Q: A tyrosine ends one of the target's helices, just after a leucine and an isoleucine. The target is a Moraxella transcriptional regulator, or possibly one domain of it, and the binder is an antibody Fv.

Target: MSQRKAIFDYLMTGQTLDNQKAYKLFNMFCLPQRVSDLRLIYGIPVQSCLINLPNGKRFSSYWLERDYIAKVKAGEIESVWGANLATP

Starting design: VH: EVQLVESGGGLVKPGGSLRLSCAASGFTFSRAVMNWVRQAPGKGLEWVGRILNKATGYPTDYAAPVKGRFTISRDDSKNTLYLQMNSLKSEDTAVYYCTTYYARKGEDDFAQYWGQGTLVTVSS VL: QSVLTQPPSVSGAPGQRVTISCTGSSSNIGDGDSIYWYQQLPGTAPKLIIYGDDERPSGVPDRFSASKSGPSASLAITGLQAEDEADYYCQSLDSNNYLILVFGTGTKVTVL

A model of the two together, with the target as the first chain:
């Protein structure tokens, strides 16, 4: 399973993803690069927000909109991987 | 076999308008993210803009020099990408390429495809 | 929009290693931004040779490699061959607007 597909399947669960979660869940060190691939190659509307911490450090949080997820699951929007959605 | 063929280039005076087309075949066009890239003669590559796919509702984004003057659209029933260029300036003179990244169904990797380009010359 | 600066040219003898830098004009290349590299042979459309900072599409030889470190990105060509003589461009997202793509200024590679 590709890193891009793993991230897409996770985001389709409605959960947010960041670098720490990607490392814990997938042993992944390149989340921002994979999100860019999803956006620019696959046309997947991954949302992001830059989170500023009080200590001056910053990180990005990524998600898919609930409306988009519902449309993909209902078959109203075709995805690259189609029916291979996240498993429980 | 994937093909992208640009057309509609030509000579136009400053302030004029021109519409480019990019005919696509060999892949599922409605899933593809489509880009326009230009290259002035003897110069580097310059990204012009992008239109996303059917799944995203076709949002567009443009480079600053063309924003407000150029409009990207697509007709998935005709497998065709368009670039409407208005208020043309001499600095818009370039070869215009359409390009796409496309992942085949069931594959993890992608390929990139480019057309051969169409020349637009803006000259008085 | 930001600018990605590359050296105008680099050269090397056959078999040597050359590197091409790609540096943002107003800030370091961001940690979240993917860097793509393109080869353009004379008279042809560009070809993608590196995506996602360091990954090669099928059919691109492993003598092409790329990395991103600190303020810049770098493309390396080892075992330089005559057919590598071309223009090379980096490309990334704009540092202020991630939806905007920016190409580098371009580097001509000459094989001596």
């Amino acid at each position: 399973m590709s890193q891009r597909k793993a991230i897409f399947d996770y985001l389709m669960t409605g959960q947010t993803l960041d670098n720490q979660k990607a490392y814990k869940l997938f042993n992944m060190f390149c989340l921002p690069q994979r999100v860019s691939d999803l956006r620019l190659i696959y046309g997947i509307p991954v949302q992001s927000c830059l989170i500023n911490l009080p200590n001056g450090k910053r990180f990005s949080s990524y998600w898919l909109e609930r409306d988009y997820i519902a449309k993909v699951k209902a078959g109203e929007i075709e995805s690259v991987w189609g029916a291979n959605l996240a498993t429980p | 076999e994937v093909q992208l063929v640009e057309s509609g280039g030509g000579l136009v005076k400053p302030g004029g308008s021109l519409r480019l087309s990019c005919a696509a075949s060999g892949f599922t066009f409605s899933r593809a993210v489509m880009n326009w890239v230009r290259q002035a003669p003897g110069k580097g590559l310059e990204w012009v803009g992008r239109i996303l796919n059917k799944a995203t509702g076709y949002p567009t984004d443009y480079a600053a020099p063309v924003k407000g003057r150029f409009t990207i659209s697509r007709d998935d029933s005709k497998n065709t990408l368009y670039l409407q260029m208005n208020s043309l300036k001499s600095e818009d003179t370039a070869v215009y390429y359409c390009t796409t990244y496309y992942a085949r169904k069931g594959e993890d990797d992608f390929a990139q495809y480019w057309g051969q380009g169409t020349l637009v010359t803006v000259s008085s | 929009q930001s600018v990605l600066t590359q050296p105008p040219s680099v050269s090397g003898a056959p078999g040597q290693r050359v590197t091409i830098s790609c540096t943002g004009s107003s800030s370091n290349i961001g940690d979240g931004d993917s860097i793509y590299w393109y080869q353009q042979l004379p008279g042809t459309a560009p070809k993608l040779i590196i995506y996602g900072d360091d990954e090669r599409p099928s059919g691109v030889p492993d003598r092409f490699s790329a990395s991103k470190s600190g303020p810049s990105a770098s493309l390396a060509i080892t075992g330089l061959q005559a057919e590598d003589e071309a223009d090379y461009y980096c490309q990334s997202l704009d540092s202020n607007n991630y939806l905007i793509l920016v190409f580098g200024t371009g580097t001509k590679v000459t094989v001596l």

How should I read the results?

A: Structures and outcomes are computed rather than measured, with each swap's effect inferred from a modelled interface. HC and LC mark the binder's heavy and light chains, each numbered sequentially, and unmarked residues are the target's. Each candidate is compared with the working design, the best so far.

Q: LC L93 rests against L40. If I introduce LC L93→I, does binding go down?

A: No, predicted binding holds steady. Isoleucine still meets L40, so either greasy shape seems to fit. The starting design stays.

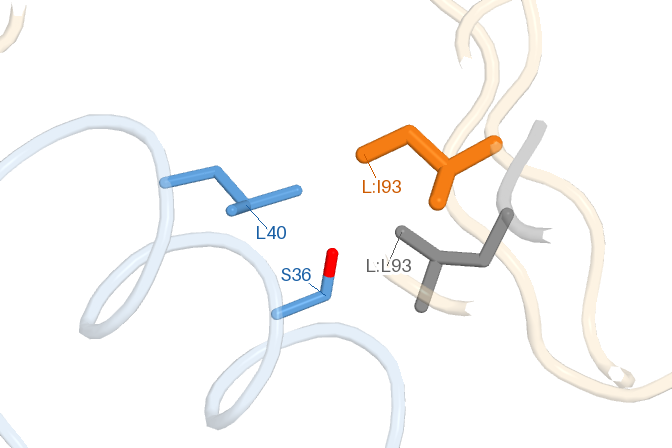
LC L93→I beside S36 and L40, with the old side chain gray, the new one orange and target residues blue. Dashes in these pictures mark polar contacts in a single prediction; a bond that most other predictions lack is treated as absent in the text.

Q: Identify the impact of HC R50→D with HC D108→M. The arginine grazes L40, while the aspartate hydrogen-bonds to S2 and, through its backbone, to R4 and Y42.

A: Predicted binding falls sharply, and the model cannot place the binder reliably. Losing the aspartate's polar grip is a plausible cause, but the charge reversal could also contribute.

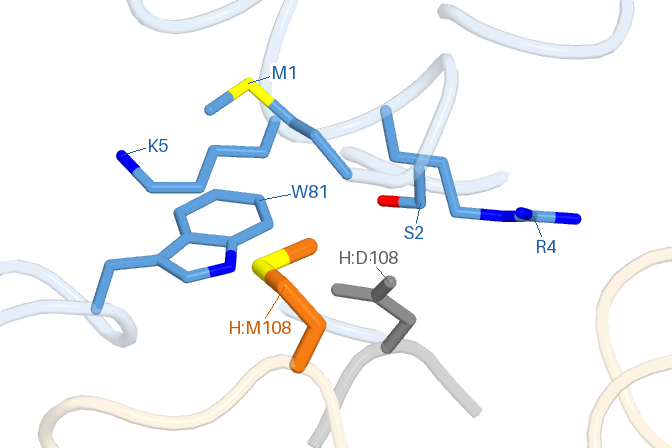
HC D108→M near S2, R4 and W81.

Q: LC G32 brushes P32 and Q33. Does LC G32→R cost us anything?

A: No cost is predicted, and no gain. Arginine only skims the same residues, so its length apparently goes unused. Glycine stays.

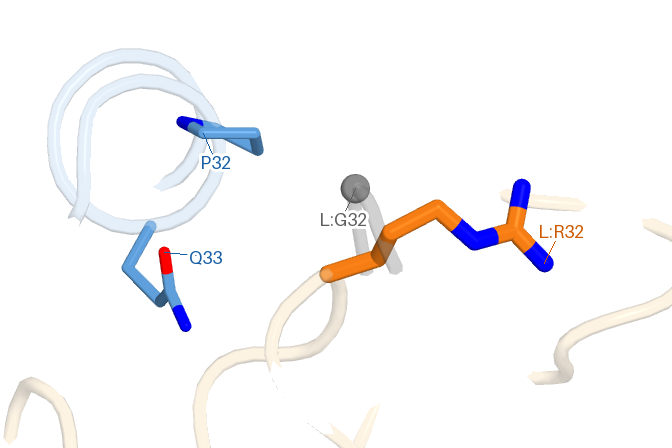
LC G32→R beside P32 and Q33.

Q: HC A55 lies against I77, and HC A103 against Y42. If I introduce HC A55→R and HC A103→G, does binding go down?

A: Yes, it is predicted to drop, with no dependable pose. Arginine may crowd a small site, or glycine may loosen CDR-H3, but this candidate cannot separate them.

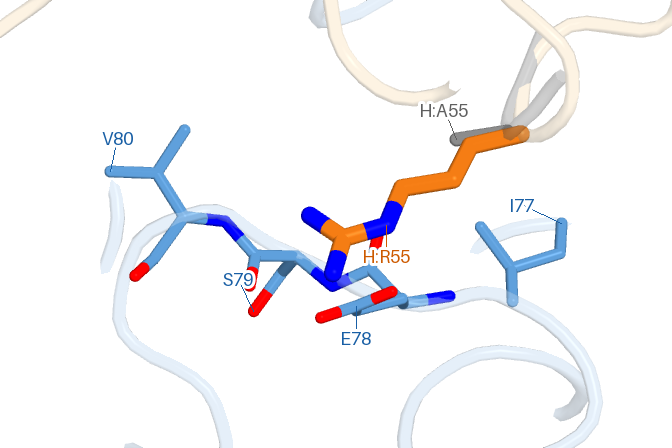
HC A55→R, overlaid on the earlier pose, near I77, E78 and V80.

Q: What is the impact of HC V33→I? The valine lightly touches the stretch from R39 to G43.

A: Predicted binding is essentially unaffected. Isoleucine reaches Y42, so there seems to be room for another carbon but little reward. Valine stays.

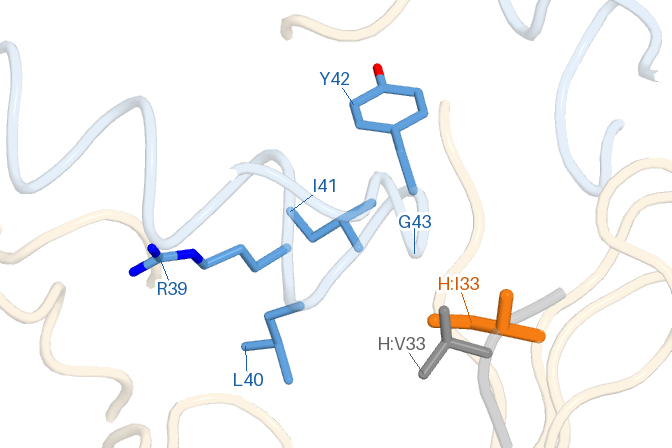
HC V33→I beside L40, I41 and Y42.

Q: Does pairing HC A103→G with HC E107→S cost anything? The alanine leans on Y42, and the glutamate grazes Y42 and W81.

A: No, modelled binding holds. Glycine gives up the packing while serine makes a backbone hydrogen bond to Y42, perhaps an even trade. Neither is kept.

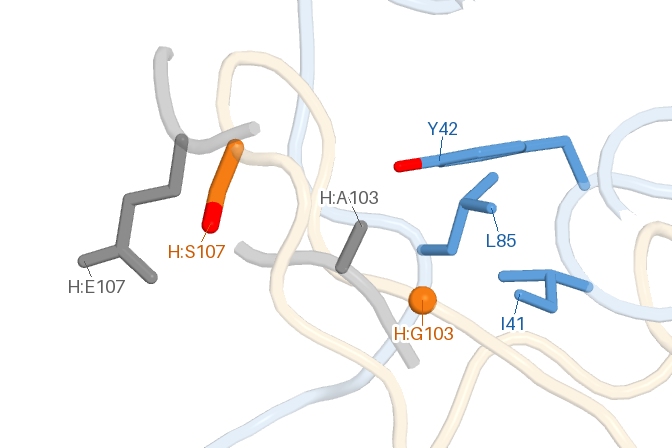
HC A103→G and HC E107→S near I41 and Y42.

Q: HC R104 has no stable contact with the target. If I introduce HC R104→D, does binding go down?

A: No, predicted binding rises greatly, and this becomes the working design. The pose shifts: HC V33 settles against Y42, and HC K105 lies against W81 and hydrogen-bonds to its backbone. The aspartate itself only brushes Y42, so the benefit looks indirect. Reversing the charge may help the loop sit on this arginine-bearing face.

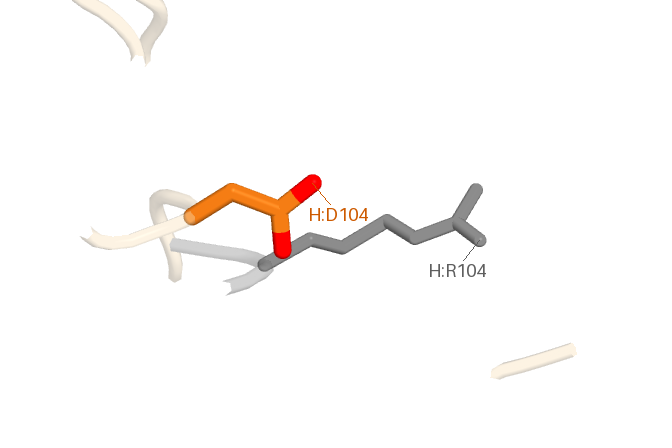
HC R104→D, with the old binder overlaid on the new pose and no target residue close enough to draw.

Q: Identify the impact of HC K105→P with LC S34→P. The lysine holds W81, and the serine sits against Q33.

A: Predicted binding increases, and both swaps join the working design. HC P105 lets go of W81, LC P34 covers Q33 and S36, and HC E107 gains a backbone hydrogen bond to R4, though some LC contacts disappear. Proline restricts the backbone and may steady either loop, but neither swap can be credited alone.

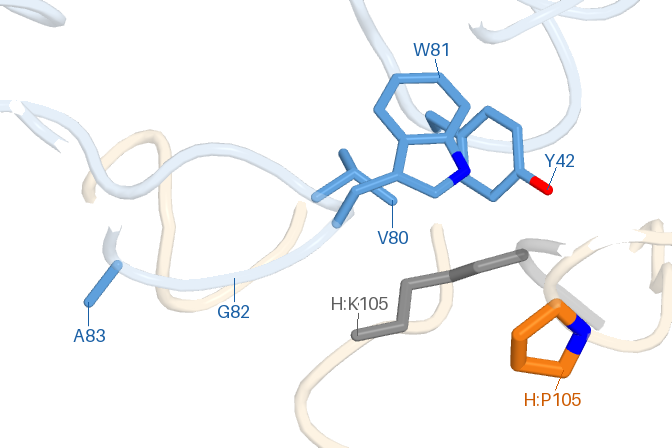
HC K105→P near Y42, V80 and W81.

Q: HC V33 now meets Y42, and LC L93 meets L40. Do HC V33→L and LC L93→D cost us anything?

A: No, predicted binding holds. The new leucine spreads over I41, Y42 and G43, while the aspartate leaves L40 and just grazes R39. A gain may offset a loss, and neither swap is kept.

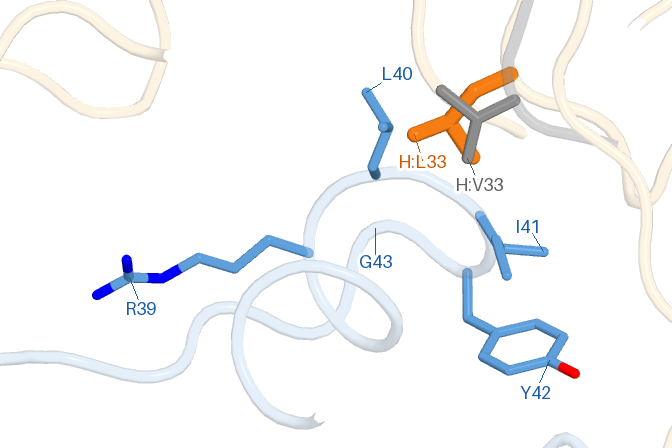
HC V33→L beside I41, Y42 and G43.

Q: HC Y101 covers L40 and I41, and HC A103 skims R4, I41 and Y42. With HC Y101→A and HC A103→M, does binding go down?

A: Yes, the predicted drop is large. Alanine hardly reaches I41, and although methionine presses on R4 and I41, HC E107 and HC D109 lose their backbone hydrogen bonds to R4. Removing the ring probably uncovers the hydrophobic patch, and methionine may displace the loop.

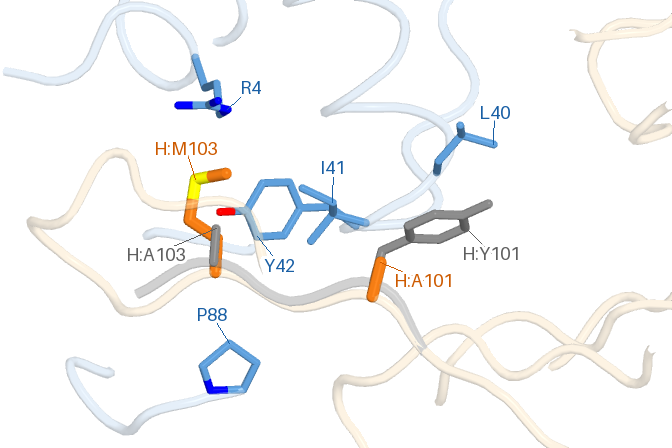
HC Y101→A and HC A103→M near R4, L40, I41 and Y42.

Q: What is the impact of HC V33→E with LC G32→W? The valine touches Y42, and the glycine is just within reach of P32.

A: Predicted binding decreases steeply. Tryptophan spreads across P32, L50 and R58 through S60, but LC D31 loses its salt bridge to R58, and the glutamate pulls away from Y42. A charge beside L40 and I41 may be costly, as may the bulky ring.

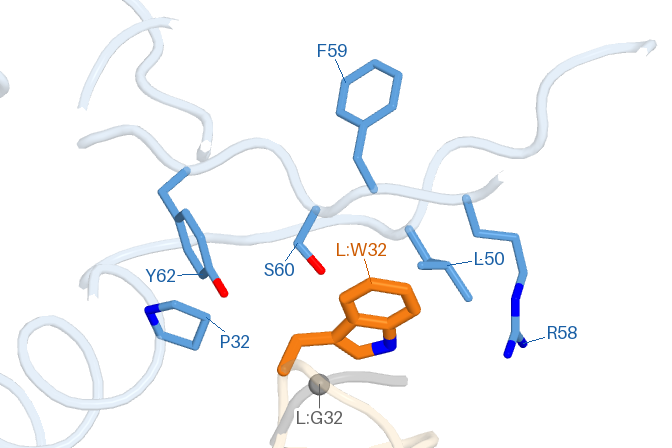
LC G32→W near P32, L50, R58 and S60.

Q: HC A55 rests on E78, and LC G52 grazes Q33. Do HC A55→V and LC G52→L cost anything?

A: Yes, much predicted binding is lost. Valine contacts E78 and V80, with a backbone hydrogen bond to E78, and leucine meets Q33. However, HC F110 leaves D37, and the salt bridge from LC E55 to R34 breaks. The added bulk may push established contacts apart.

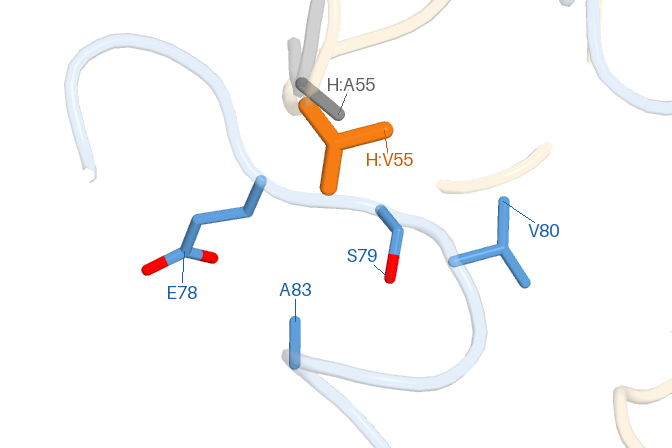
HC A55→V near E78 and V80.

Q: LC S95 makes no lasting target contact. If I introduce LC S95→I, does binding go down?

A: No, it is predicted to hold steady. Isoleucine finds no partner either, which probably explains the indifference. Serine stays.

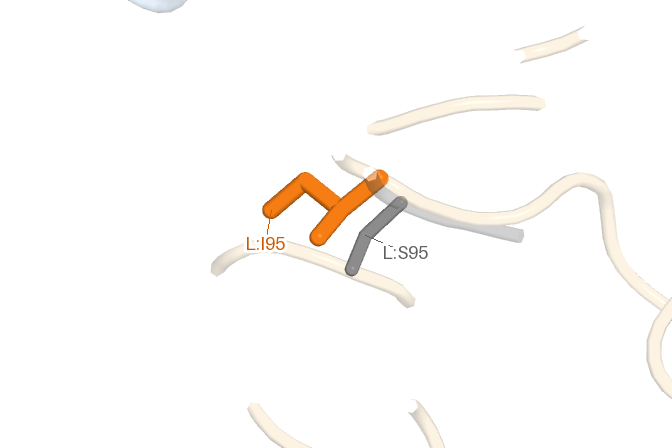
LC S95→I, with no target residue close enough to draw.

Q: Identify the impact of HC R50→S with HC D109→E. The arginine skims L40, and the aspartate's backbone hydrogen-bonds to R4.

A: Predicted binding is about the same, and neither swap is kept. Serine has no partner and HC V33 slips off Y42, but glutamate preserves the backbone bond. The arginine appears dispensable here, which hints that simply losing it does not explain the earlier drop.

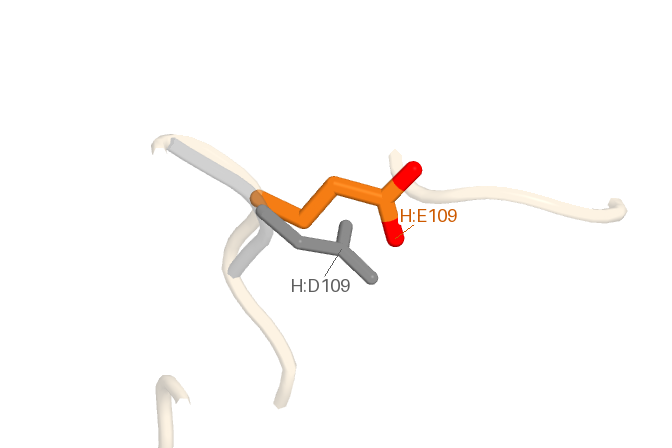
HC D109→E, with no target residue near enough to show.

Q: Does HC A103→G with LC Y98→G cost us anything? The alanine brushes R4, I41 and Y42, and the tyrosine lies against R39 and P45.

A: No, it gains predicted binding, and both swaps enter the working design. HC G103 makes a backbone hydrogen bond to Y42, while LC G98 loses touch and LC L99 takes over at R39. HC D108 bonds to the backbone of R4, and HC D109 forms a salt bridge with R4. Less bulk may let the loops settle closer, though HC A103→G brought no gain in its earlier pairings.

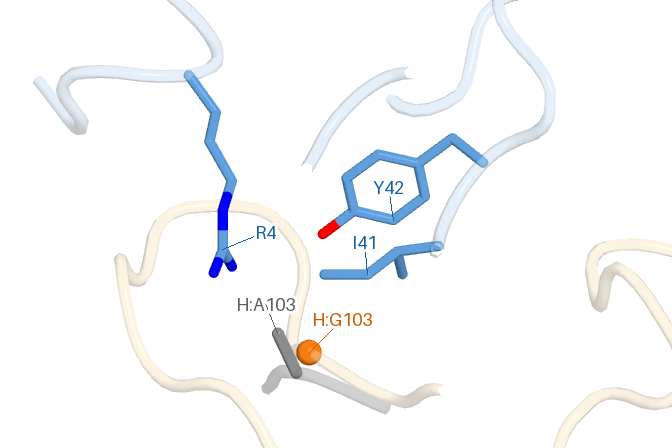
HC A103→G beside R4, I41 and Y42.

Q: HC A55 now grazes I77 and E78, and HC F110 covers D37 and I41. If I introduce HC A55→R and HC F110→L, does binding go down?

A: Yes, predicted binding drops. Arginine bonds to the backbones of Y42 and E78 and lies along I77, E78 and V80. Leucine keeps only I41, HC Y101 loses I41, and the HC D109 salt bridge to R4 goes. New edge contacts apparently fail to make up for a looser center.

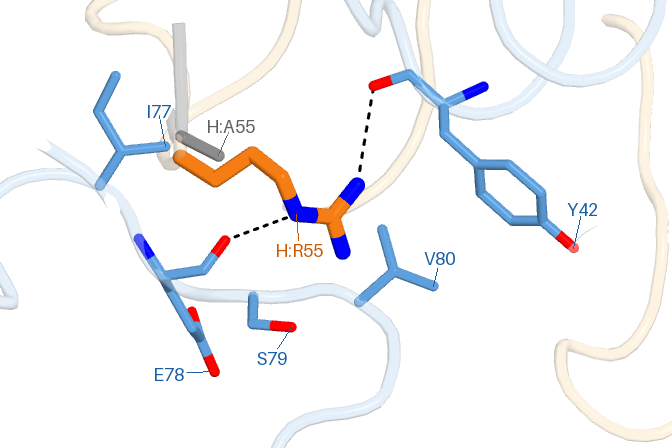
HC A55→R near Y42, I77, E78 and V80.

Q: What is the impact of HC V33→Y with HC Y101→I? The valine sits on Y42, and the tyrosine on L40 and I41.

A: Predicted binding decreases sharply, and no reliable pose emerges. The new ring may not fit, or isoleucine may cover the patch poorly, but there are no dependable contacts to decide it.

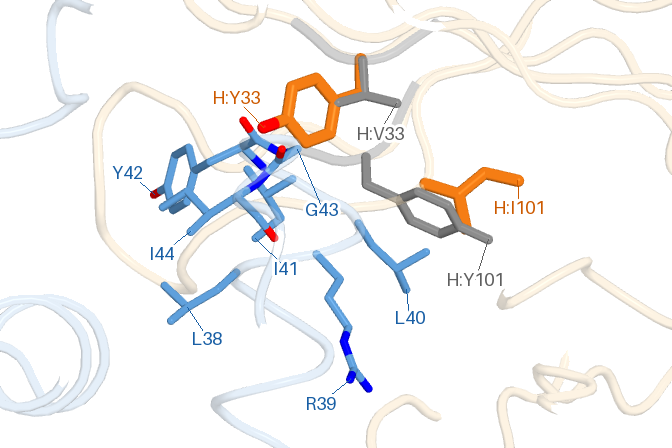
HC V33→Y and HC Y101→I, overlaid on the earlier pose, near L40, I41 and Y42.

Q: Which design comes out best overall?

A: The one carrying HC A103→G, HC R104→D, HC K105→P, LC S34→P and LC Y98→G. Its interface is modelled with confidence, and its predicted binding is far better than the starting design's.

Final design: VH: EVQLVESGGGLVKPGGSLRLSCAASGFTFSRAVMNWVRQAPGKGLEWVGRILNKATGYPTDYAAPVKGRFTISRDDSKNTLYLQMNSLKSEDTAVYYCTTYYGDPGEDDFAQYWGQGTLVTVSS VL: QSVLTQPPSVSGAPGQRVTISCTGSSSNIGDGDPIYWYQQLPGTAPKLIIYGDDERPSGVPDRFSASKSGPSASLAITGLQAEDEADYYCQSLDSNNGLILVFGTGTKVTVL

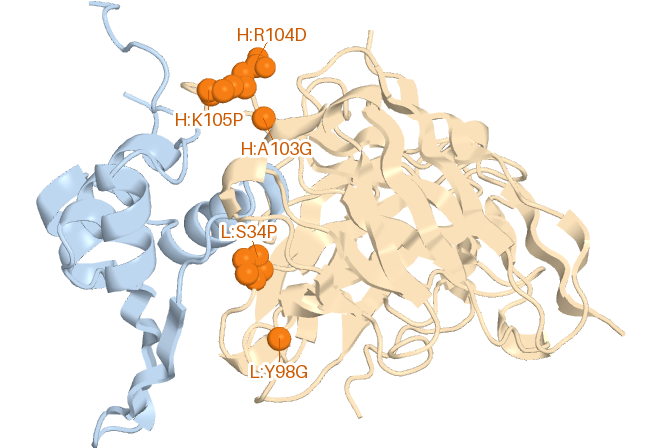
The whole final complex, with the target pale blue, the binder pale orange and the changed side chains as orange spheres.

Q: What does this target want from a binder?

A: The predictions favor hydrophobic cover over L40, I41 and Y42, with aromatic rings at HC 101 and HC 110 and a modest aliphatic side chain at HC 33. They favor glycine at HC 103, aspartate over arginine at HC 104, and an acidic HC 107 to 109 stretch that holds R4 through backbone bonds and a salt bridge. On the light chain, LC Y36 bonds to S36, LC D53 bonds to Q33, and LC E55 pairs with R34. Prolines at HC 105 and LC 34 are favored together, as is glycine at LC 98 alongside HC G103.

The predictions argue against replacing HC Y101 or HC D108, shrinking HC F110, putting a charge or ring at HC 33, or enlarging HC A55 or LC G52. These warnings all come from paired swaps, so individual blame is uncertain. Above all, avoid bulk that adds edge contacts while breaking established ones.